Reshaping a nanobody against a Strongyloidea ubiquitin-like protein

The target is a ubiquitin-like domain-containing protein from Strongyloidea.

Target sequence: MVHELFFEIVREKQHVFCDAKDTAPVLELKRIVEGVLKIPVTDQVLVRLLDDSTTNFQPLDDKKTLAESGFTVNNAKAQTPAMVALMLRGESTPIIDELSTPPPVPDAMRNEAHSQE

Starting nanobody, numbered sequentially rather than by an antibody scheme: QVQLVESGGGSVQAGGSLRLSCAASGSTSSIKIMGWFRQAPGKEREGVAALLIAAGKPYYADSVKGRFTVSLDNAKNTVYLQMNSLKPEDTALYYCAADSRFIGLYNDPRFYDYWGQGTQVTVSA

Predicted complex (target, then binder):
């Protein structure tokens, strides 16, 4: 069975939304980014974000399918798209600006200082 | 197939508040992202805020963060833009827009399929 997966691809202040089949290669995400942002596939490096930080990420292999890369209908839903960061060739870590939110919760009630969706 | 109608624009003094509404009708189940844009005289249309409908996740331009809030009343198919602490530089014609494709940038008007007619917001010093 082929499943539709949902992604939010982020770089700096840019948020690219897309969907793709779990049988599609990671390269398909790069092609979508090229169409939207006009950044050549060869300049792109995609990494999966494993938490709300820019230091905990997993590089994605262009030739693997999205399913082989660990994306599932449970972690890449339309309600909670899978988070991927776009880096340019030569960069060592993602650069992501804080997402816009309603006023933040007070520090006394904050469990972790992580930005959520 | 989707019709969008804005309302709630008007004149207000700096520091004041306004609440814009965008009522959607037609094939509203196809809408993935609702966006708010504005255009001041002599400037390009710019993205102000957006709401990813399925997630309820908002996005804001830096110039409005902490002052504007986007929200959805799903039962009424209506998206709101609550604008607080208004400044003269917020004066513009405000548009709501809808994206049915779930592809593109939330603040780029090229990726929105449907547009309202706009509602004027004027903030006096």
């Amino acid at each position: 069975m082929v499943h539709e997966l949902f992604f939010e691809i982020v770089r700096e202040k840019q948020h690219v939304f897309c969907d793709a089949k779990d049988t599609a290669p990671v390269l398909e995400l790069k092609r979508i980014v090229e169409g939207v942002l006009k950044i050549p596939v060869t300049d792109q490096v995609l990494v999966r974000l494993l938490d709300d930080s820019t230091t905990n990420f997993q590089p994605l292999d262009d030739k693997k399918t999205l399913a082989e890369s660990g994306f599932t209908v449970n972690n890449a839903k339309a309600q909670t798209p899978a988070m991927v960061a776009l880096m340019l060739r030569g960069e060592s870590t993602p650069i992501i600006d804080e997402l816009s939110t309603p006023p933040p919760v007070p520090d006394a009630m904050r469990n972790e200082a992580h930005s959520q969706e | 197939q989707v019709q969008l109608v804005e309302s709630g624009g008007g004149s207000v003094q700096a520091g004041g508040s306004l609440r814009l509404s965008c009522a959607a009708s037609g094939s509203t189940s196809s809408i993935k992202i609702m966006g708010w844009f504005r255009q001041a005289p002599g400037k390009e249309r710019e993205g102000v805020a957006a709401l990813l409908i399925a997630a309820g996740k908002p996005y804001y331009a830096d110039s409005v963060k902490g002052r504007f809030t986007v929200s959805l009343d799903n039962a009424k198919n209506t998206v709101y833009l609550q604008m607080n602490s208004l400044k003269p530089e917020d004066t513009a014609l405000y548009y709501c827009a809808a994206d049915s494709r779930f592809i593109g940038l939330y603040n780029d008007p090229r990726f929105y399929d449907y547009w309202g007619q706009g509602t004027q917001v004027t903030v006096s010093a």

All structures and binding outcomes here are computed predictions, and none comes from an experiment.

1. Problem: What does Y59->N, in the nanobody's CDR2 loop, do to binding? Solution: It is predicted to diminish binding, so the starting design stays. Y59 hydrogen-bonds to target E8 and rests against the strand residues E8, H15 and F17. With asparagine, the model finds no reliable pose. The shorter side chain can still form hydrogen bonds, but probably lacks the reach and broad surface of tyrosine.

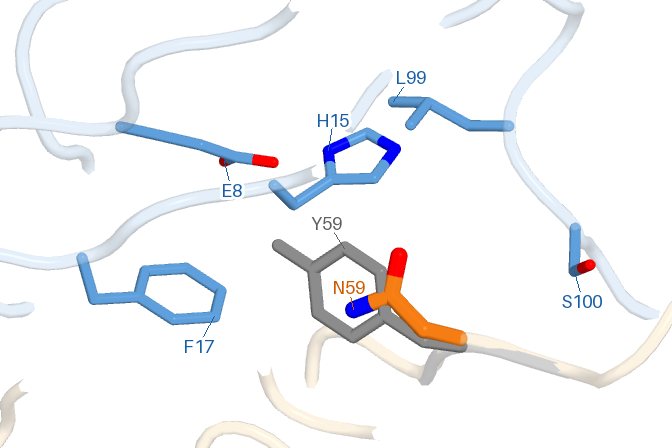
Y59->N laid onto the earlier design's pose, with the old side chain in gray, the new one in orange and target residues including E8, H15 and F17 in blue. Here and below, any dashes link polar atoms that lie close in one sampled model; some don't hold up in repeat predictions, and the text doesn't count them.

2. Problem: How does L105->Q in CDR3 fare? Solution: Predicted affinity is much higher, and this becomes the best design so far. Leucine touches target V16 on a strand and V36 and L37 on a helix. In a shifted pose, glutamine keeps the helix contacts and leaves V16. Its carbon stem may cover the helix while its amide faces water, though the contacts alone do not explain so large a gain.

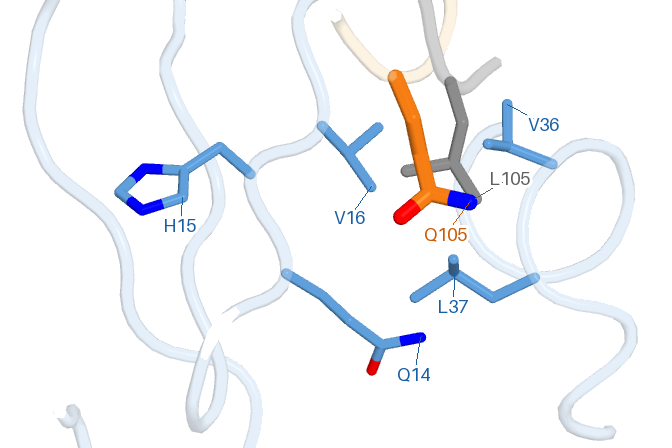
L105->Q beside target V16, V36 and L37.

3. Problem: With Q105 in place, what follows from L52->F in CDR2? Solution: The candidate is far less likely to bind, by the model, and leucine stays. L52 sits against target F17, whereas the phenylalanine variant cannot be placed with confidence. Both side chains are hydrophobic, so the likely trouble is fitting a larger, rigid ring into this space.

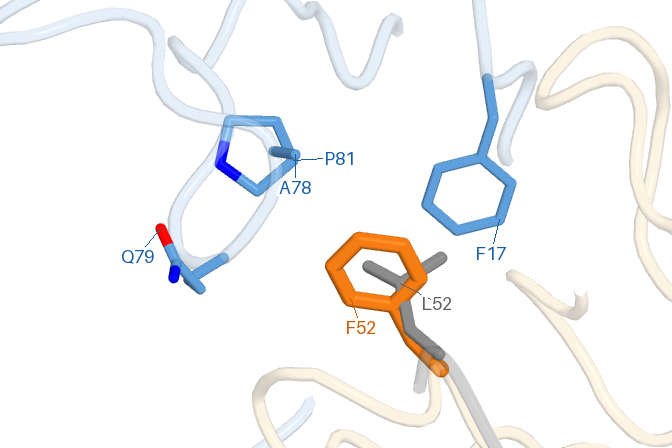
L52->F with target F17, A78, Q79 and P81.

4. Problem: What is the effect of F102->I in CDR3? Solution: It is predicted to destabilize the complex severely and is dropped. F102 lies across the target strand residues F6, F17 and C18, and no dependable pose emerges with isoleucine. A compact, branched side chain presumably cannot cover this aromatic patch as a flat ring does.

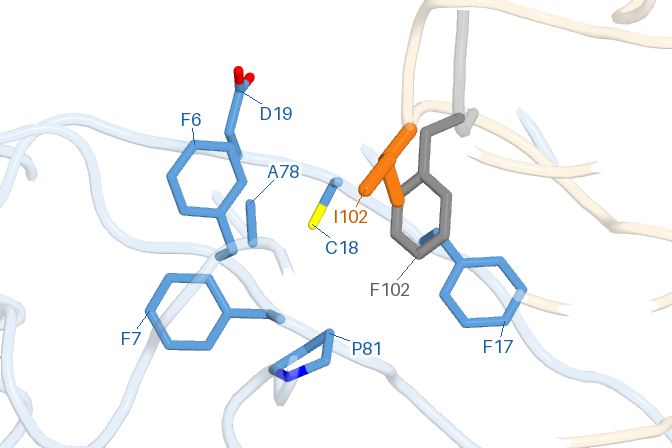
F102->I among target F6, F7, F17 and C18.

5. Problem: How does the design respond to F111->I, later in CDR3? Solution: It scores far below the best design so far, so F111 remains. The phenylalanine leans on V36 of the target helix, while isoleucine leaves the binding arrangement uncertain. Hydrophobic character alone seems insufficient here, and the ring may also help support the CDR3 loop.

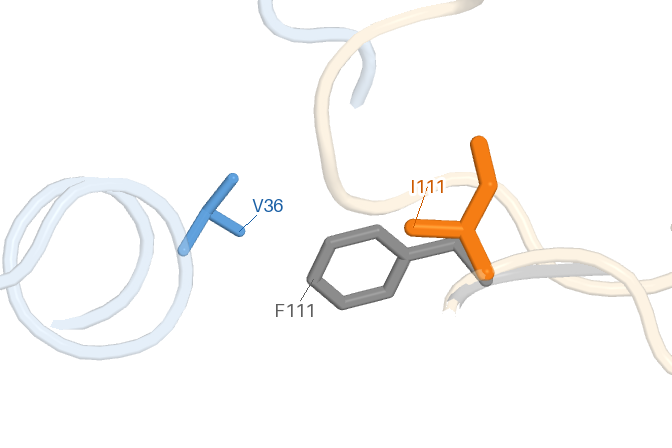
F111->I laid onto the earlier design's pose, next to target V36.

6. Problem: What happens with G104->P in CDR3? Solution: Predicted affinity is much lower, and glycine is kept. The backbone of G104 hydrogen-bonds to the backbone of target F17, pairing the loop with a strand. The proline variant has no trustworthy pose. Proline lacks an amide hydrogen and restricts backbone angles, either of which could spoil that pairing.

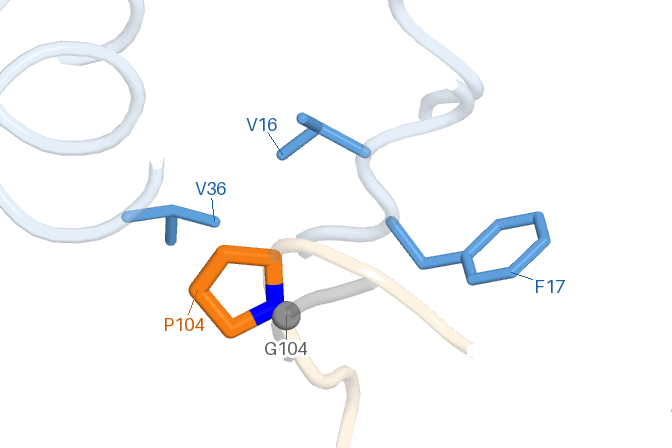
G104->P laid onto the earlier design's pose, with target V16, F17 and V36.

7. Problem: Where does Y106->D in CDR3 leave the design? Solution: It is less likely to bind, by the model, and Y106 stays. Tyrosine and aspartate both only graze target H15 and F17. The pose moves, however, and binder L52 trades target F17 for P81. The effect may therefore be indirect, with tyrosine helping to position its neighbors in a way a small charged residue cannot.

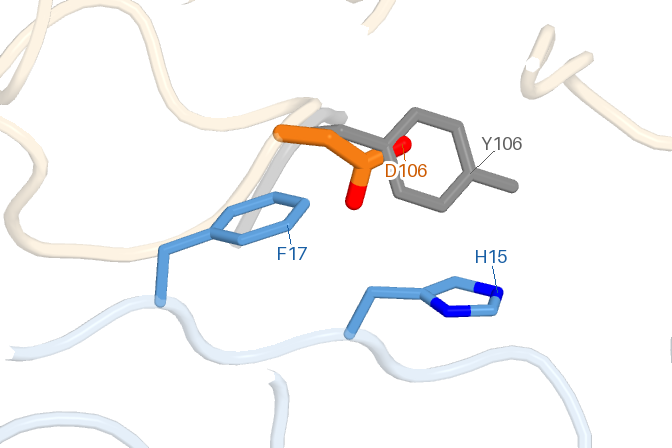
Y106->D near target H15 and F17.

8. Problem: What comes of A55->I in CDR2? Solution: The substitution is predicted to diminish binding and is set aside. Alanine touches Q79 in a target loop, while isoleucine meets T80 in a shifted pose. Binder K32 gains target A78, and binder L52 and F102 reach P81. Meanwhile, L52 leaves target F17, binder A54 leaves A78, and binder R110 loses a hydrogen bond to the backbone of target V36. The added bulk seems to push the nanobody into a less favorable fit.

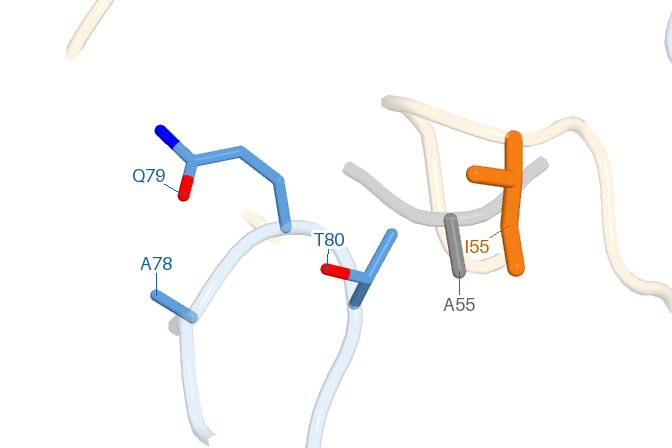
A55->I alongside target A78, Q79 and T80.

9. Problem: How does F111->P in CDR3 compare with the best design so far? Solution: It scores far below it and is discarded. The ring that meets target V36 is gone, and the model cannot settle on a pose. Proline has much less reach and may also distort the loop.

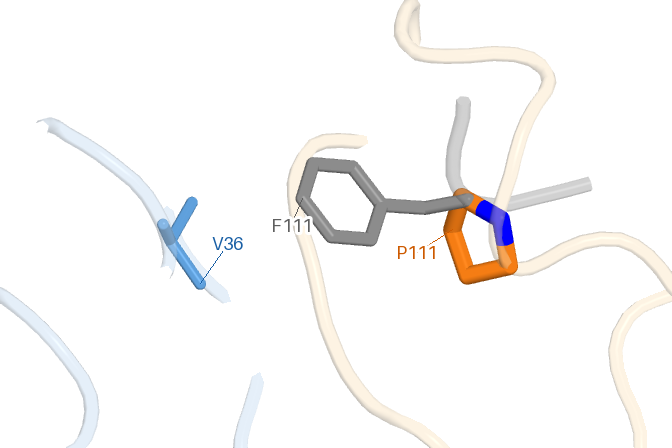
F111->P with target V36.

10. Problem: What does F111->D do at the same position? Solution: It is predicted to destabilize the complex greatly, so phenylalanine stays. Aspartate gives up target V36 and finds no lasting partner. As the pose shifts, binder L52, A54 and A55 lose target F17, A78 and Q79 respectively, although L52 and F102 pick up P81. A short, charged side chain is probably a poor match for the nonpolar valine.

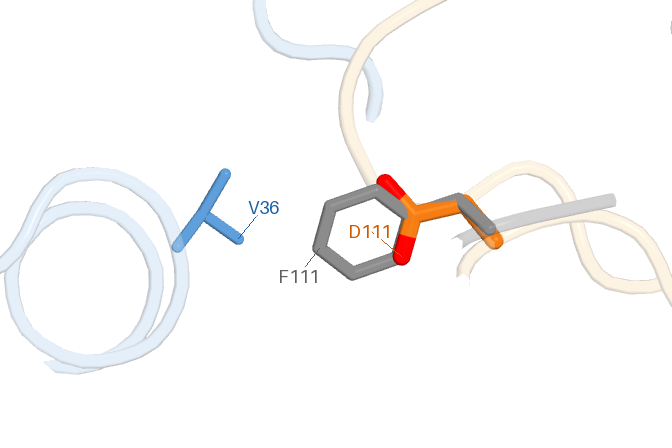
F111->D with target V36.

11. Problem: What is the result of I103->F in CDR3? Solution: It is predicted to boost binding and joins Q105 in the best design so far. Isoleucine contacts target I32, while phenylalanine spans I32 and V36, a helical turn apart. In the adjusted pose, binder F102 gains a backbone-to-backbone hydrogen bond with target C18 and a contact with P81. Binder Q105 moves from target V36 and L37 to Q14. Broader hydrophobic coverage by the ring and the added backbone pairing plausibly account for the gain.

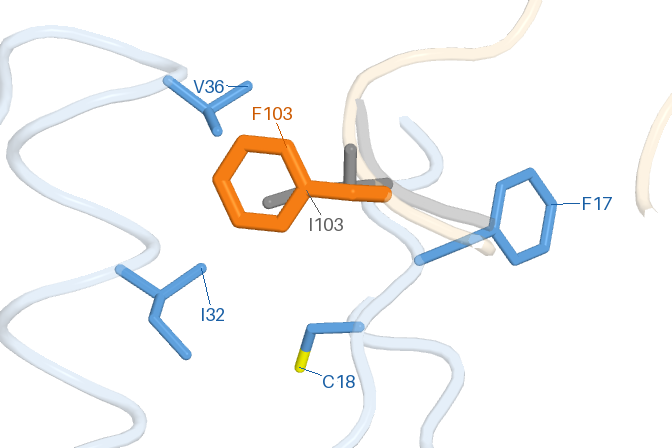
I103->F with target F17, C18, I32 and V36.

12. Problem: How does I53->V/F102->Y/F111->Y, spanning CDR2 and CDR3, fare on top of F103 and Q105? Solution: Predicted affinity is higher, and all three substitutions carry forward. Neither residue at binder position 53 has a consistent target contact. Y102 keeps the ring contacts with target F6, F17 and C18, and now touches F7 and hydrogen-bonds to its backbone, while giving up P81 and the C18 hydrogen bond. Y111 still rests on target V36.

The pose shifts too. Binder P58 meets target T101, Q105 returns from target Q14 to V36 and L37, and A54 loses target Q79. Binder R110 also moves away from the similarly charged target K38. The new hydrogen bond and reduced repulsion may both help, but no single substitution can be credited.

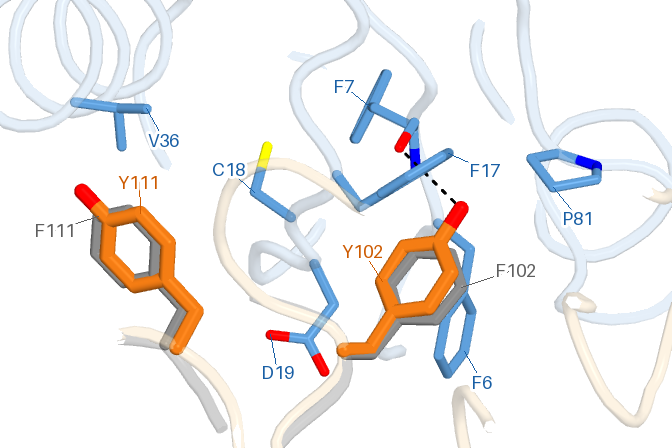
F102->Y/F111->Y with target F6, F7, F17, C18 and V36.

13. Problem: What does Y102->W/F103->Y/Y111->N in CDR3 do? Solution: The candidate scores below the best design so far and is not kept. W102 no longer lies against target F7 but retains the hydrogen bond to its backbone, adding A78, P81 and a backbone hydrogen bond with C18. In the altered pose, binder K32 and A54 gain target F6 and Q79 respectively. On the helix side, Y103 keeps target V36 but loses I32, and N111 has no stable contact. Those losses may outweigh the gains, though the three effects cannot be separated.

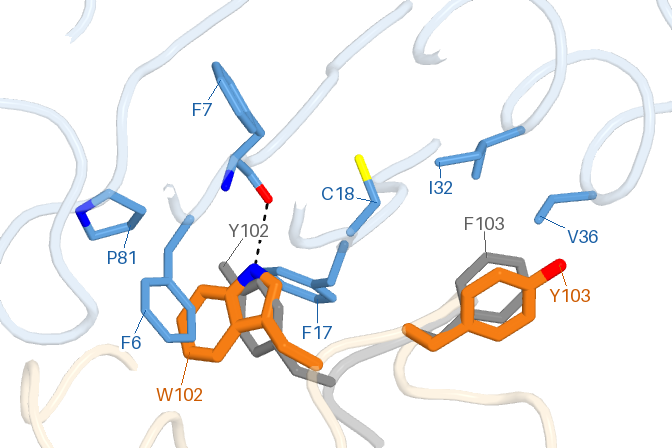
Y102->W/F103->Y with target F6, F7, F17, I32 and V36.

14. Problem: How does Y102->F/Q105->L/Y111->L in CDR3 turn out? Solution: It is much less likely to bind, by the model, and the best design so far stands. F102 loses target F7, hydrogen bond included, and touches P81. L105 adds target V16 to its helix contacts, while L111 leaves V36 and only brushes F17. The nanobody shifts, with L52 moving from target F17 to P81, A54 moving from A78 to Q79, A55 losing Q79 and K32 gaining A78. Earlier single substitutions make both the return to L105 and the missing ring at 111 plausible causes.

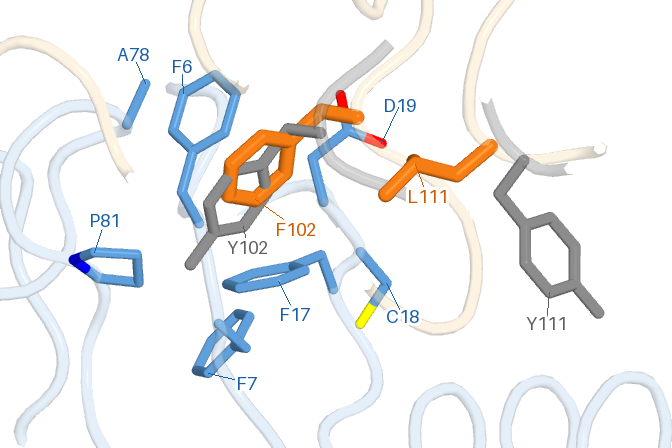
Y102->F/Y111->L with target F6, F7, F17, C18 and P81.

15. Problem: What follows from L52->Q/F103->Y/G104->Y, across CDR2 and CDR3? Solution: The combination is predicted to diminish binding sharply and is dropped. Beforehand, L52 touches target F17, F103 covers target I32 and V36, and G104 pairs with the F17 backbone. Afterward there is no reliable pose to inspect. Tyrosine in place of glycine could crowd the target strand, and the other two substitutions bring polar groups to hydrophobic contacts, but their shares of the loss are unknown.

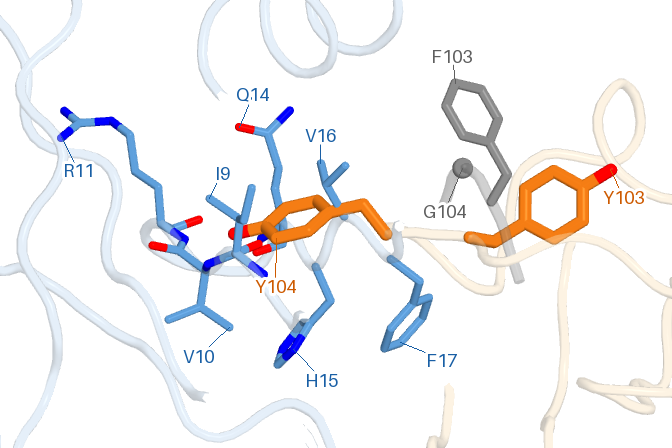
F103->Y/G104->Y laid onto the earlier design's pose, with target Q14, H15, V16 and F17.

The best design overall is candidate 12, which carries I53->V/F102->Y/I103->F/L105->Q/F111->Y. Its predicted affinity is far higher than that of the starting nanobody, and its interface is modelled with confidence.

Final sequence: QVQLVESGGGSVQAGGSLRLSCAASGSTSSIKIMGWFRQAPGKEREGVAALLVAAGKPYYADSVKGRFTVSLDNAKNTVYLQMNSLKPEDTALYYCAADSRYFGQYNDPRYYDYWGQGTQVTVSA

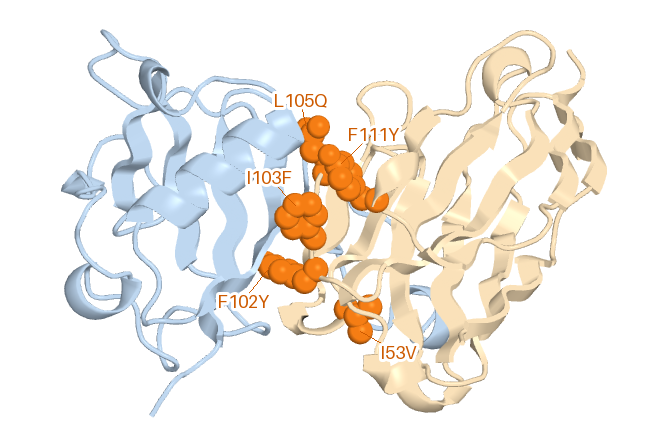
The whole final complex, with the target in pale blue, the binder in pale orange and the side chains that differ from the start as orange spheres.

The predictions favor a binder that covers both the target's strand surface around F17 and its helix around V36. On the strands, they favor an aromatic ring at binder position 102, glycine at 104 for backbone pairing, and tyrosine at 59 to combine ring contacts with a hydrogen bond to target E8. Binder I33 and L52 add aliphatic contacts with F17. Binder K57 and D62 form salt bridges with target E8 and K13 respectively, though no candidate tests their importance.

On the helix, the model prefers phenylalanine at binder position 103, phenylalanine or tyrosine at 111, and glutamine over leucine at 105. It disfavors removing the rings at 59, 102, 106 or 111, adding bulk at 52 or 55, and putting proline at 104. A larger or more hydrophobic side chain appears to help only where its shape suits the target surface.